Designing an antibody Fv against a winged helix-turn-helix domain-containing protein

The site on this winged helix-turn-helix domain-containing protein poses a mixed chemical problem. An acidic loop lies beside a helical surface with exposed nonpolar side chains. Covering nonpolar groups is generally favorable, but taking a carboxylate out of water is costly unless the binder supplies polar partners. No binding measurements enter this account; every structure and effect is predicted.

The target sequence is: MEFIKPRRKITYKERIQQIGELLNKYGEVSQIDLFKKWQITPHYIRTLLLYAKQVYTYAEYDEENGVLYIPERKQKGEASNE

The starting Fv is: VH: QVQLKESGPGLVAPSQSLSITCTVSGFSLTTYSVNWVRQPPGKGLEWLGMIRKKGKEYYNSALKSRLSISKDNSKSQVFLKMNSLHTDDTARYYCARNVNLLLDYWGQGTTLTVSS VL: DIQMTQSPASLSASVGETVTITCRASGNIDYYLAWYQQKQGKSPQLLVYYGTALKDGVPSRFSGSGSGTQYSLKINSLQPEDFGSYYCQHLDKRTATFGGGTKLEIK

In silico complex, binder last:
Amino acid sequence: MEFIKPRRKITYKERIQQIGELLNKYGEVSQIDLFKKWQITPHYIRTLLLYAKQVYTYAEYDEENGVLYIPERKQKGEASNE
Amino acid sequence: QVQLKESGPGLVAPSQSLSITCTVSGFSLTTYSVNWVRQPPGKGLEWLGMIRKKGKEYYNSALKSRLSISKDNSKSQVFLKMNSLHTDDTARYYCARNVNLLLDYWGQGTTLTVSS
Amino acid sequence: DIQMTQSPASLSASVGETVTITCRASGNIDYYLAWYQQKQGKSPQLLVYYGTALKDGVPSRFSGSGSGTQYSLKINSLQPEDFGSYYCQHLDKRTATFGGGTKLEIK
Repeated sequence: MEFIKPRRKITYKERIQQIGELLNKYGEVSQIDLFKKWQITPHYIRTLLLYAKQVYTYAEYDEENGVLYIPERKQKGEASNE
Repeated sequence: QVQLKESGPGLVAPSQSLSITCTVSGFSLTTYSVNWVRQPPGKGLEWLGMIRKKGKEYYNSALKSRLSISKDNSKSQVFLKMNSLHTDDTARYYCARNVNLLLDYWGQGTTLTVSS
Repeated sequence: DIQMTQSPASLSASVGETVTITCRASGNIDYYLAWYQQKQGKSPQLLVYYGTALKDGVPSRFSGSGSGTQYSLKINSLQPEDFGSYYCQHLDKRTATFGGGTKLEIK
């Protein structure tokens, strides 16, 4: 079976899963990085990040910076001048 | 409804100090930062500084020695103070909410005139 | 500190024309750039963010483009309500810098 690898749209479920993967790998996922990656509206990205926060309950959302993050990992690396 | 409103003295003499208050509603100062921006008559926007949600302050390097930003989270107020006023400090002063490294909501601004 | 150089400082154009305003950063800002419109006597309003994303409700005749150090705002088919001033801005966690502004006057 020969597969053609077209550039396909990412489903809603896949977006939440990818957010979770990035979150667990790096400790955070930013709105602007997802904008660069997916080229979808920043409003929709914020909606996805807020939903991901409900799924990945160990995470918090930083509205000021547009970042979903794991507090334990951020607190260990955070400088006082954050 | 997100709103920001600046209030200040209107007219101040040179060498005196300015104090302007930004009163916010519809959001918490523990969640968002606030920026101060001014605009001299007929001129462009100049960023003055910001106060982050946890209270860290950052300033325009050219003005830092004369500026102080503070806040009272429980009163939903952000304060701008500027010392040693010159006539060149005559401007409209705005506060604006910082979200996602953007200034998404602005107050209407308040005019400061520095004149003897 | 990042410096923002905006050009032109002023621009006169007729209704229906297309105009482009440019902004150059002194260092790579990697899409941390916004465009604001300020109509006479009003507060600035956000038009474009992340260099290219239109804020909801902004007419599609506005478009942002660019990357790295150079960004542009294009206004196709100018309308009378587009008259005013335009500013680019770089903002990060510690500082913000506005471009010098462009005053757009309708001929």

Binder residues are marked HC (heavy chain) or LC (light chain), and unmarked residues belong to the target. Numbering runs sequentially along each chain. At the outset, HC faces the loop around Glu64, while LC covers Ile32, Phe35 and Pro42. Each step is compared with the running best, and its edits are carried forward only if it becomes the new running best.

Step 1 changes HC threonine 31 to tyrosine and LC lysine 93 to histidine. The old residues rest against Glu63 and Asn65, respectively. The variant underperforms badly in silico. It has no reliable pose, so contacts offer no explanation and neither edit can be singled out.

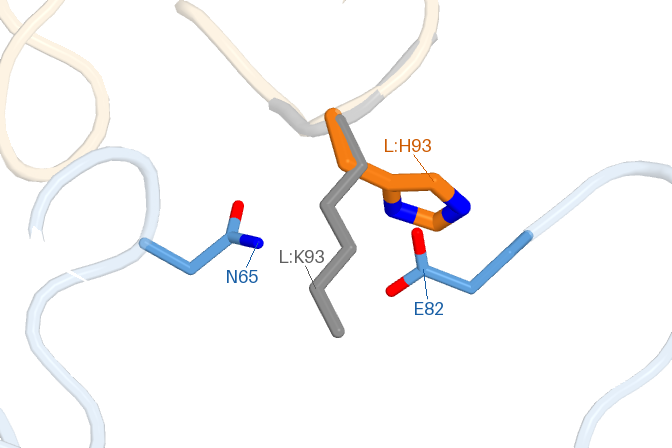
LC lysine 93 to histidine, overlaid on the earlier pose near Asn65 and Glu82, with the old side chain gray, the new one orange and target residues blue. The close-ups each come from a single predicted structure, whose polar contacts are dashed; the text counts only contacts that most of the models share.

Step 2 takes HC lysine 56 to threonine, where the lysine only grazes Asn81. The prediction is essentially level. Threonine lies against Glu82 and hydrogen-bonds to it, a reminder that an added bond need not improve a design.

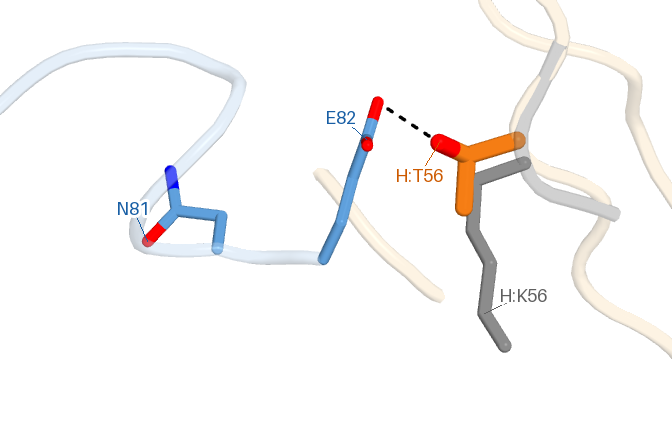
HC lysine 56 to threonine, with Asn81 and Glu82.

Step 3 combines HC valine 99 to alanine, LC tyrosine 32 to arginine and LC lysine 93 to arginine. The valine brushes Glu63 and Glu64, the tyrosine contacts Ile32, and the lysine contacts Asn65. This design comes out far ahead in the prediction and becomes the running best.

The new residues keep the same partners, but their neighbors shift. HC Ser33 and HC Leu101 gain backbone hydrogen bonds with Glu64, and HC Leu101 meets Asn65. Meanwhile HC Ser33 packs less against Glu64, and HC Asn100 loses its bond to Gly66. The acidic loop may be better seated, though no single edit can take the credit.

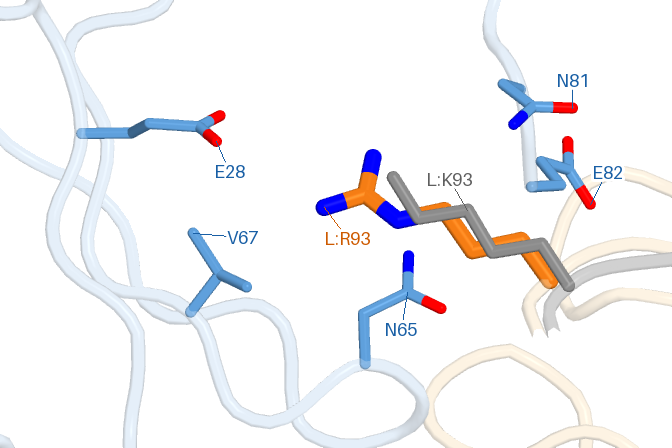
LC lysine 93 to arginine, with Glu28, Asn65, Val67 and Glu82.

Step 4 pairs HC leucine 101 to histidine with LC tyrosine 50 to leucine. HC Leu101 bonds backbone to backbone with Glu64 and touches Asn65. LC Tyr50 hydrogen-bonds to Gln31 and spreads across Gln31, Ile32, Phe35 and Pro42. The pair falls far behind in the prediction. Histidine keeps Asn65 but loses the backbone bond, leucine reaches only Ile32 and Pro42, and LC Ala53 parts from Phe35. Losses on either side could be responsible.

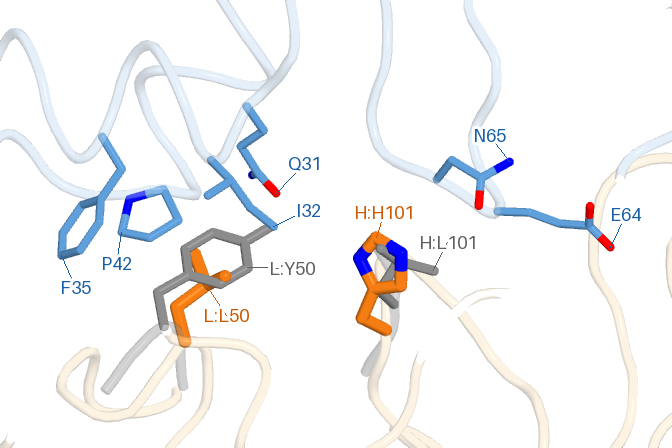
LC tyrosine 50 to leucine and HC leucine 101 to histidine, with Gln31, Phe35, Pro42 and Glu64.

Step 5 again takes LC tyrosine 50 to leucine, off its four helical partners, and adds LC aspartate 56 to asparagine, which has no lasting contact. In silico, the variant underperforms by a wide margin. The asparagine stays uninvolved. Leucine loses Phe35 and the bond to Gln31, and LC Ala53 also loses Phe35, although LC Tyr31 now reaches it. A branched side chain probably covers this patch less well than a flat ring.

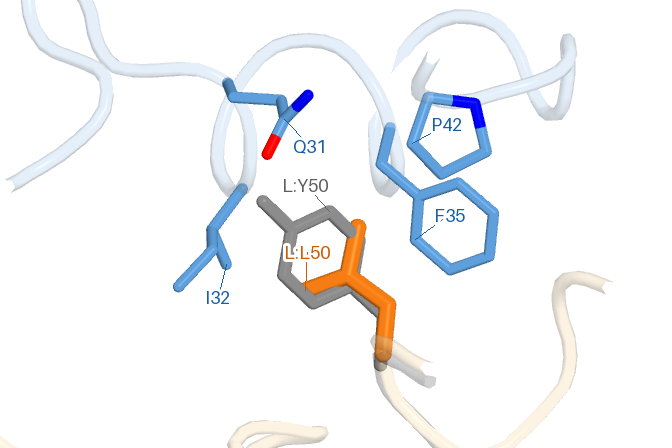
LC tyrosine 50 to leucine, with Gln31, Ile32, Phe35 and Pro42.

Step 6 changes HC tyrosine 32 to tryptophan and HC lysine 54 to threonine, which lie against Glu63 and Glu82, respectively. The predicted standing hardly moves. Tryptophan spans Glu63 and Glu64, while threonine only skims Glu82. HC Asn98 gains a hydrogen bond to Glu64 as HC Lys53 loses one, so gains and losses may cancel.

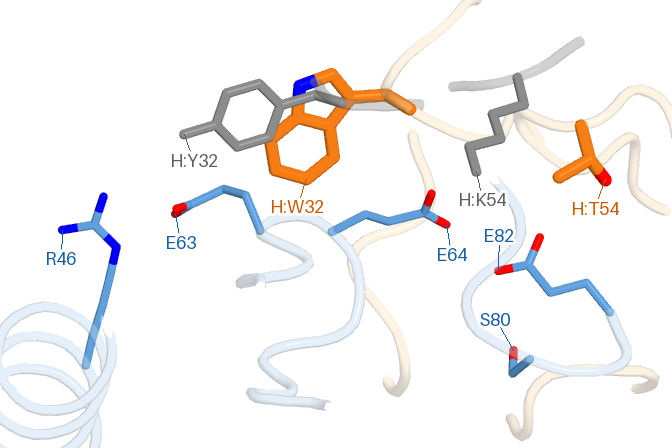
HC lysine 54 to threonine and HC tyrosine 32 to tryptophan, with Glu63, Glu64 and Glu82.

Step 7 makes one edit, LC aspartate 56 to asparagine, at a position without a steady partner. It comes out even in the prediction. The asparagine finds no partner either, which points to the leucine as the likely cause of the loss in step 5.

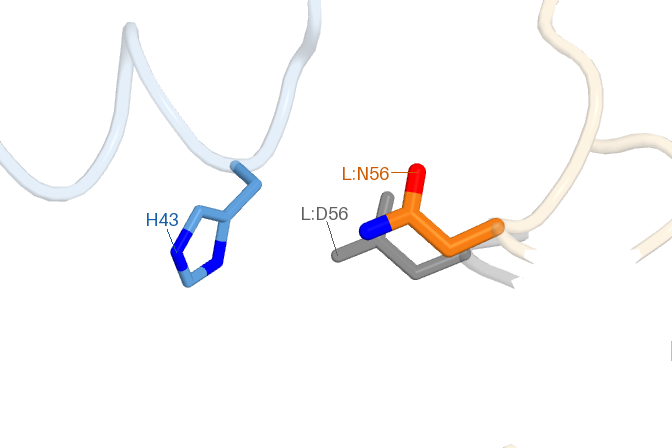
LC aspartate 56 to asparagine, with His43.

Step 8 trims LC threonine 52 to serine, where the threonine just grazes Phe35. The variant outperforms in silico and is the new running best. Serine, one methyl group smaller, makes the same faint contact, so the contacts leave this gain unexplained.

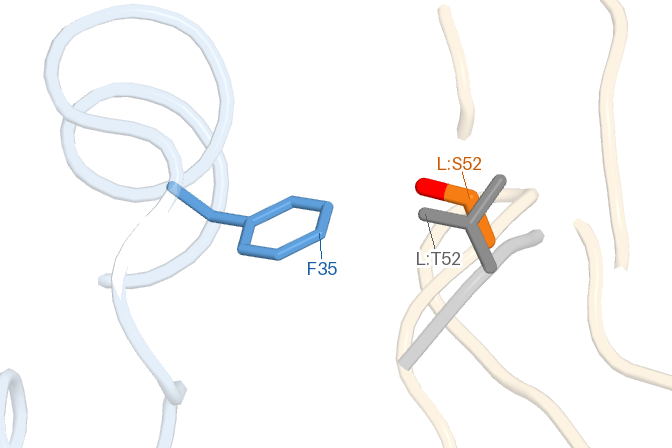
LC threonine 52 to serine, with Phe35.

Step 9 revisits HC lysine 56 to threonine, with the lysine now resting on Glu82. The two designs are about equal in silico. Threonine again hydrogen-bonds to Glu82, suggesting that either side chain serves here.

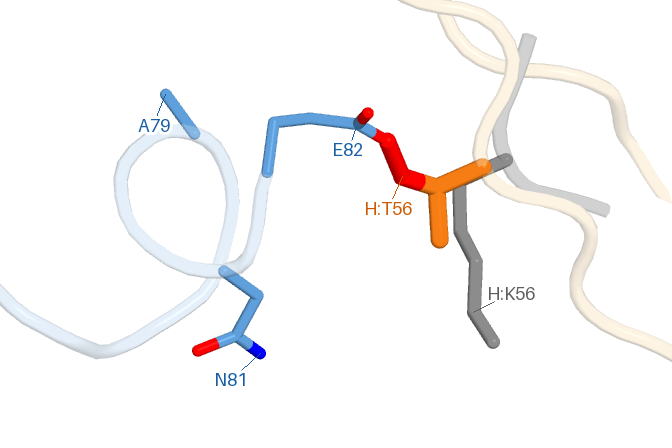
HC lysine 56 to threonine, with Ala79, Asn81 and Glu82.

Step 10 brings together HC lysine 54 to alanine, LC tyrosine 50 to aspartate and LC arginine 93 to tyrosine. The old residues contact Glu82, the helical patch and Asn65, in that order. The prediction puts this variant far behind, with no dependable pose. A carboxylate would be expected to suit the nonpolar patch poorly, but the two lost positive charges could also matter.

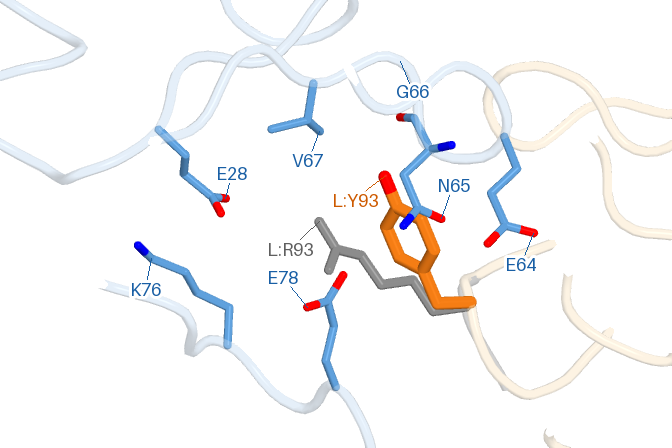
LC arginine 93 to tyrosine, overlaid on the earlier pose near Glu28, Asn65 and Lys76.

Step 11 changes HC asparagine 100 to methionine, LC tyrosine 31 to aspartate and LC aspartate 56 to leucine. The asparagine hydrogen-bonds to Gln31 and pairs its backbone with those of Glu63 and Glu64. The tyrosine touches Ile32 and Lys36, and the aspartate now bonds to His43. The variant underperforms heavily in silico. No trustworthy pose emerges, so the cause remains open.

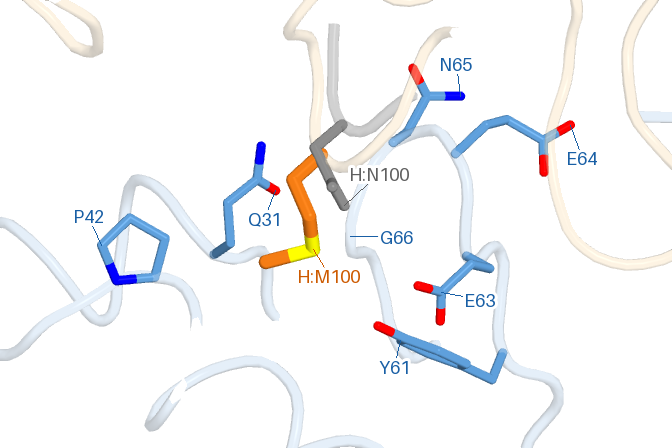
HC asparagine 100 to methionine, with Gln31, Glu63 and Glu64.

Step 12 makes three HC edits: serine 33 to leucine, arginine 52 to tyrosine and leucine 101 to glutamate. All three old residues engage Glu64, through hydrogen bonds from serine, a salt bridge from arginine and a backbone bond from leucine. The latter two also contact Asn65. This design comes out a long way behind in the prediction. Those polar links all disappear, as does the salt bridge from HC Lys53 to Asp62. Glu64 is probably left covered but short of partners, with a like charge nearby.

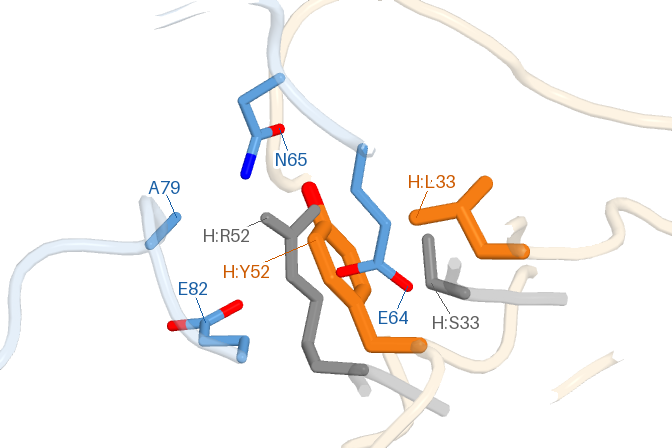
HC arginine 52 to tyrosine and HC serine 33 to leucine, with Glu64, Asn65 and Glu82.

Step 13 takes HC asparagine 100 to tyrosine, at the residue linking Gln31 to the backbone of Glu63 and Glu64. The edit underperforms in silico. Tyrosine touches Gln31, Arg46 and Gly66 and hydrogen-bonds to Arg46 and Glu63, but gives up the Gln31 bond and the backbone pairing with Glu63. The compact amide seems to fit better, despite the ring's wider reach.

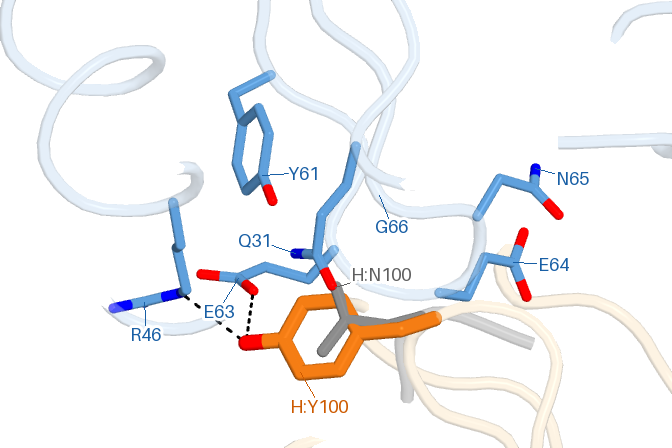
HC asparagine 100 to tyrosine, with Gln31, Arg46, Glu63 and Glu64.

Step 14 combines HC serine 33 to asparagine, HC asparagine 100 to histidine and LC tyrosine 50 to leucine. The first two old residues bond to Glu64, and the last two to Gln31. In the prediction, the combination lands far behind. Its pose is too uncertain to read, though both halves of the interface may be disturbed.

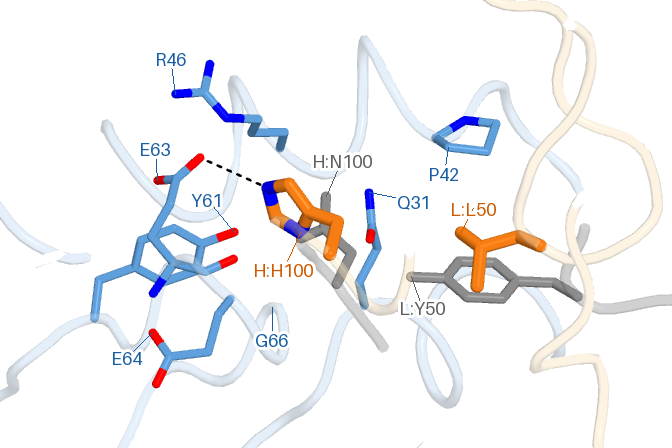
HC asparagine 100 to histidine and LC tyrosine 50 to leucine, with Gln31, Pro42, Glu63 and Glu64.

Step 15 isolates HC serine 33 to asparagine, where the serine makes backbone and side-chain hydrogen bonds with Glu64. The variant underperforms sharply in silico. Asparagine still bonds to Glu64, but the backbone link goes. So do the bonds from HC Arg52 to Asn65, HC Lys53 to Glu64 and HC Asn100 to Gln31, and a new salt bridge from HC Arg52 to Glu82 does not compensate. The larger side chain probably crowds the loop.

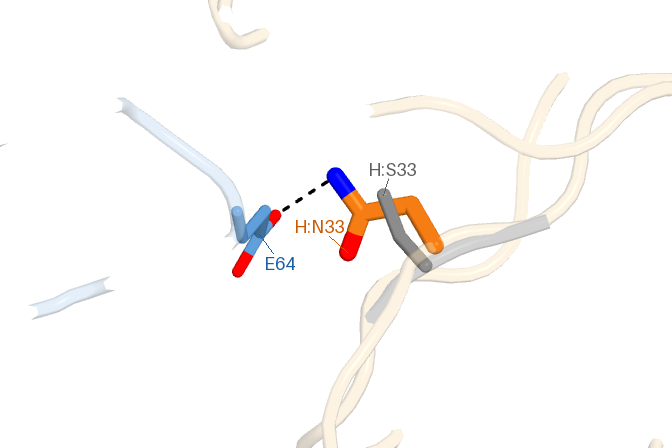
HC serine 33 to asparagine, with Glu64.

Step 16 joins HC serine 33 to glycine with HC lysine 56 to threonine, whose old side chains contact Glu64 and Glu82, respectively. The design comes out ahead in the prediction and takes over as the running best. Glycine keeps the backbone bond, HC Asn98 now meets Glu64, and contact with Glu82 loosens. Since the threonine alone was neutral on earlier designs, glycine is the likelier contributor. Room for Glu64 seems to matter more than the serine hydroxyl, consistent with the losses when leucine or asparagine sits here.

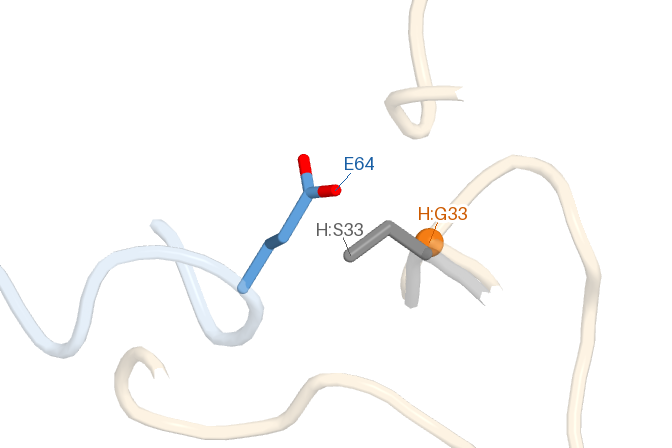
HC serine 33 to glycine, with Glu64.

Step 17 changes LC tyrosine 31 to aspartate and LC tyrosine 50 to phenylalanine. The first rests on Lys36, and the second covers the helical patch and bonds to Gln31. The prediction shows no real difference. Aspartate forms a salt bridge with Lys36 while LC Asp30 loses its own. Phenylalanine keeps all four packing partners without the hydrogen bond, suggesting that the ring matters more than its hydroxyl.

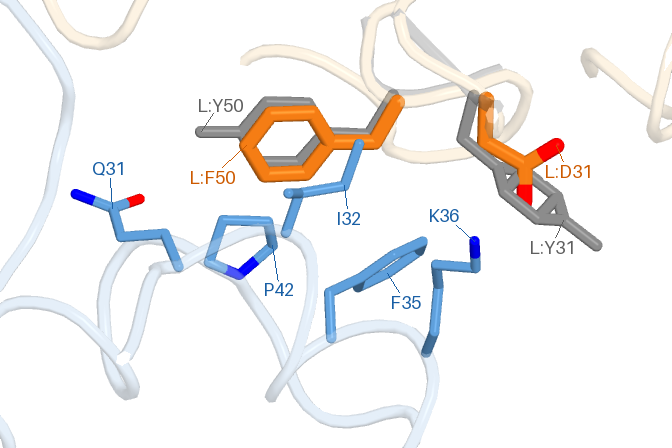
LC tyrosine 50 to phenylalanine and LC tyrosine 31 to aspartate, with Gln31, Phe35, Lys36 and Pro42.

The overall best is the design from step 16, which far outperforms the start in silico and has a confidently modelled interface. It carries HC Gly33, HC Thr56, HC Ala99, LC Arg32, LC Ser52 and LC Arg93.

Its sequence is: VH: QVQLKESGPGLVAPSQSLSITCTVSGFSLTTYGVNWVRQPPGKGLEWLGMIRKKGTEYYNSALKSRLSISKDNSKSQVFLKMNSLHTDDTARYYCARNANLLLDYWGQGTTLTVSS VL: DIQMTQSPASLSASVGETVTITCRASGNIDYRLAWYQQKQGKSPQLLVYYGSALKDGVPSRFSGSGSGTQYSLKINSLQPEDFGSYYCQHLDRRTATFGGGTKLEIK

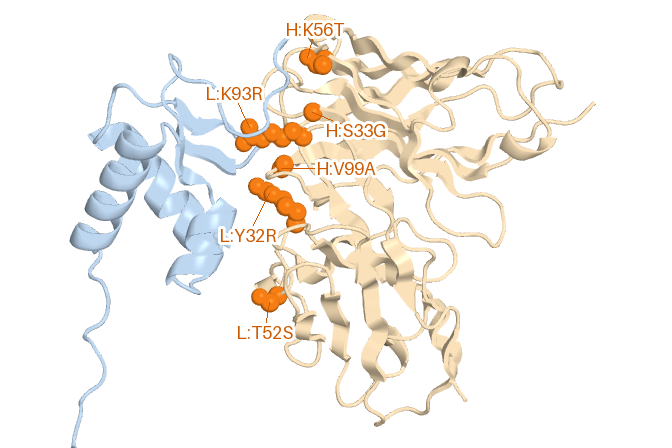
The final complex, with the target pale blue, the binder pale orange and side chains that differ from the start as orange spheres.

At the acidic loop, the predictions favor a close fit with polar partners. That means a tiny residue at HC 33, positive charges at HC 52 and HC 53 for Glu64 and Asp62, and preserved backbone pairing from HC Asn100 and HC Leu101, with the asparagine also reaching Gln31. On the helical side, they favor an aromatic ring at LC 50 across Gln31, Ile32, Phe35 and Pro42, with serine at LC 52. Arginines at LC 32 and LC 93 and alanine at HC 99 are supported only as a group, while HC 56 and LC 56 tolerate the modest polar swaps tried. The changes to avoid, on these predictions, are extra bulk at HC 33 or HC 100, loss of the ring at LC 50, and combinations that strip Glu64 of its polar partners.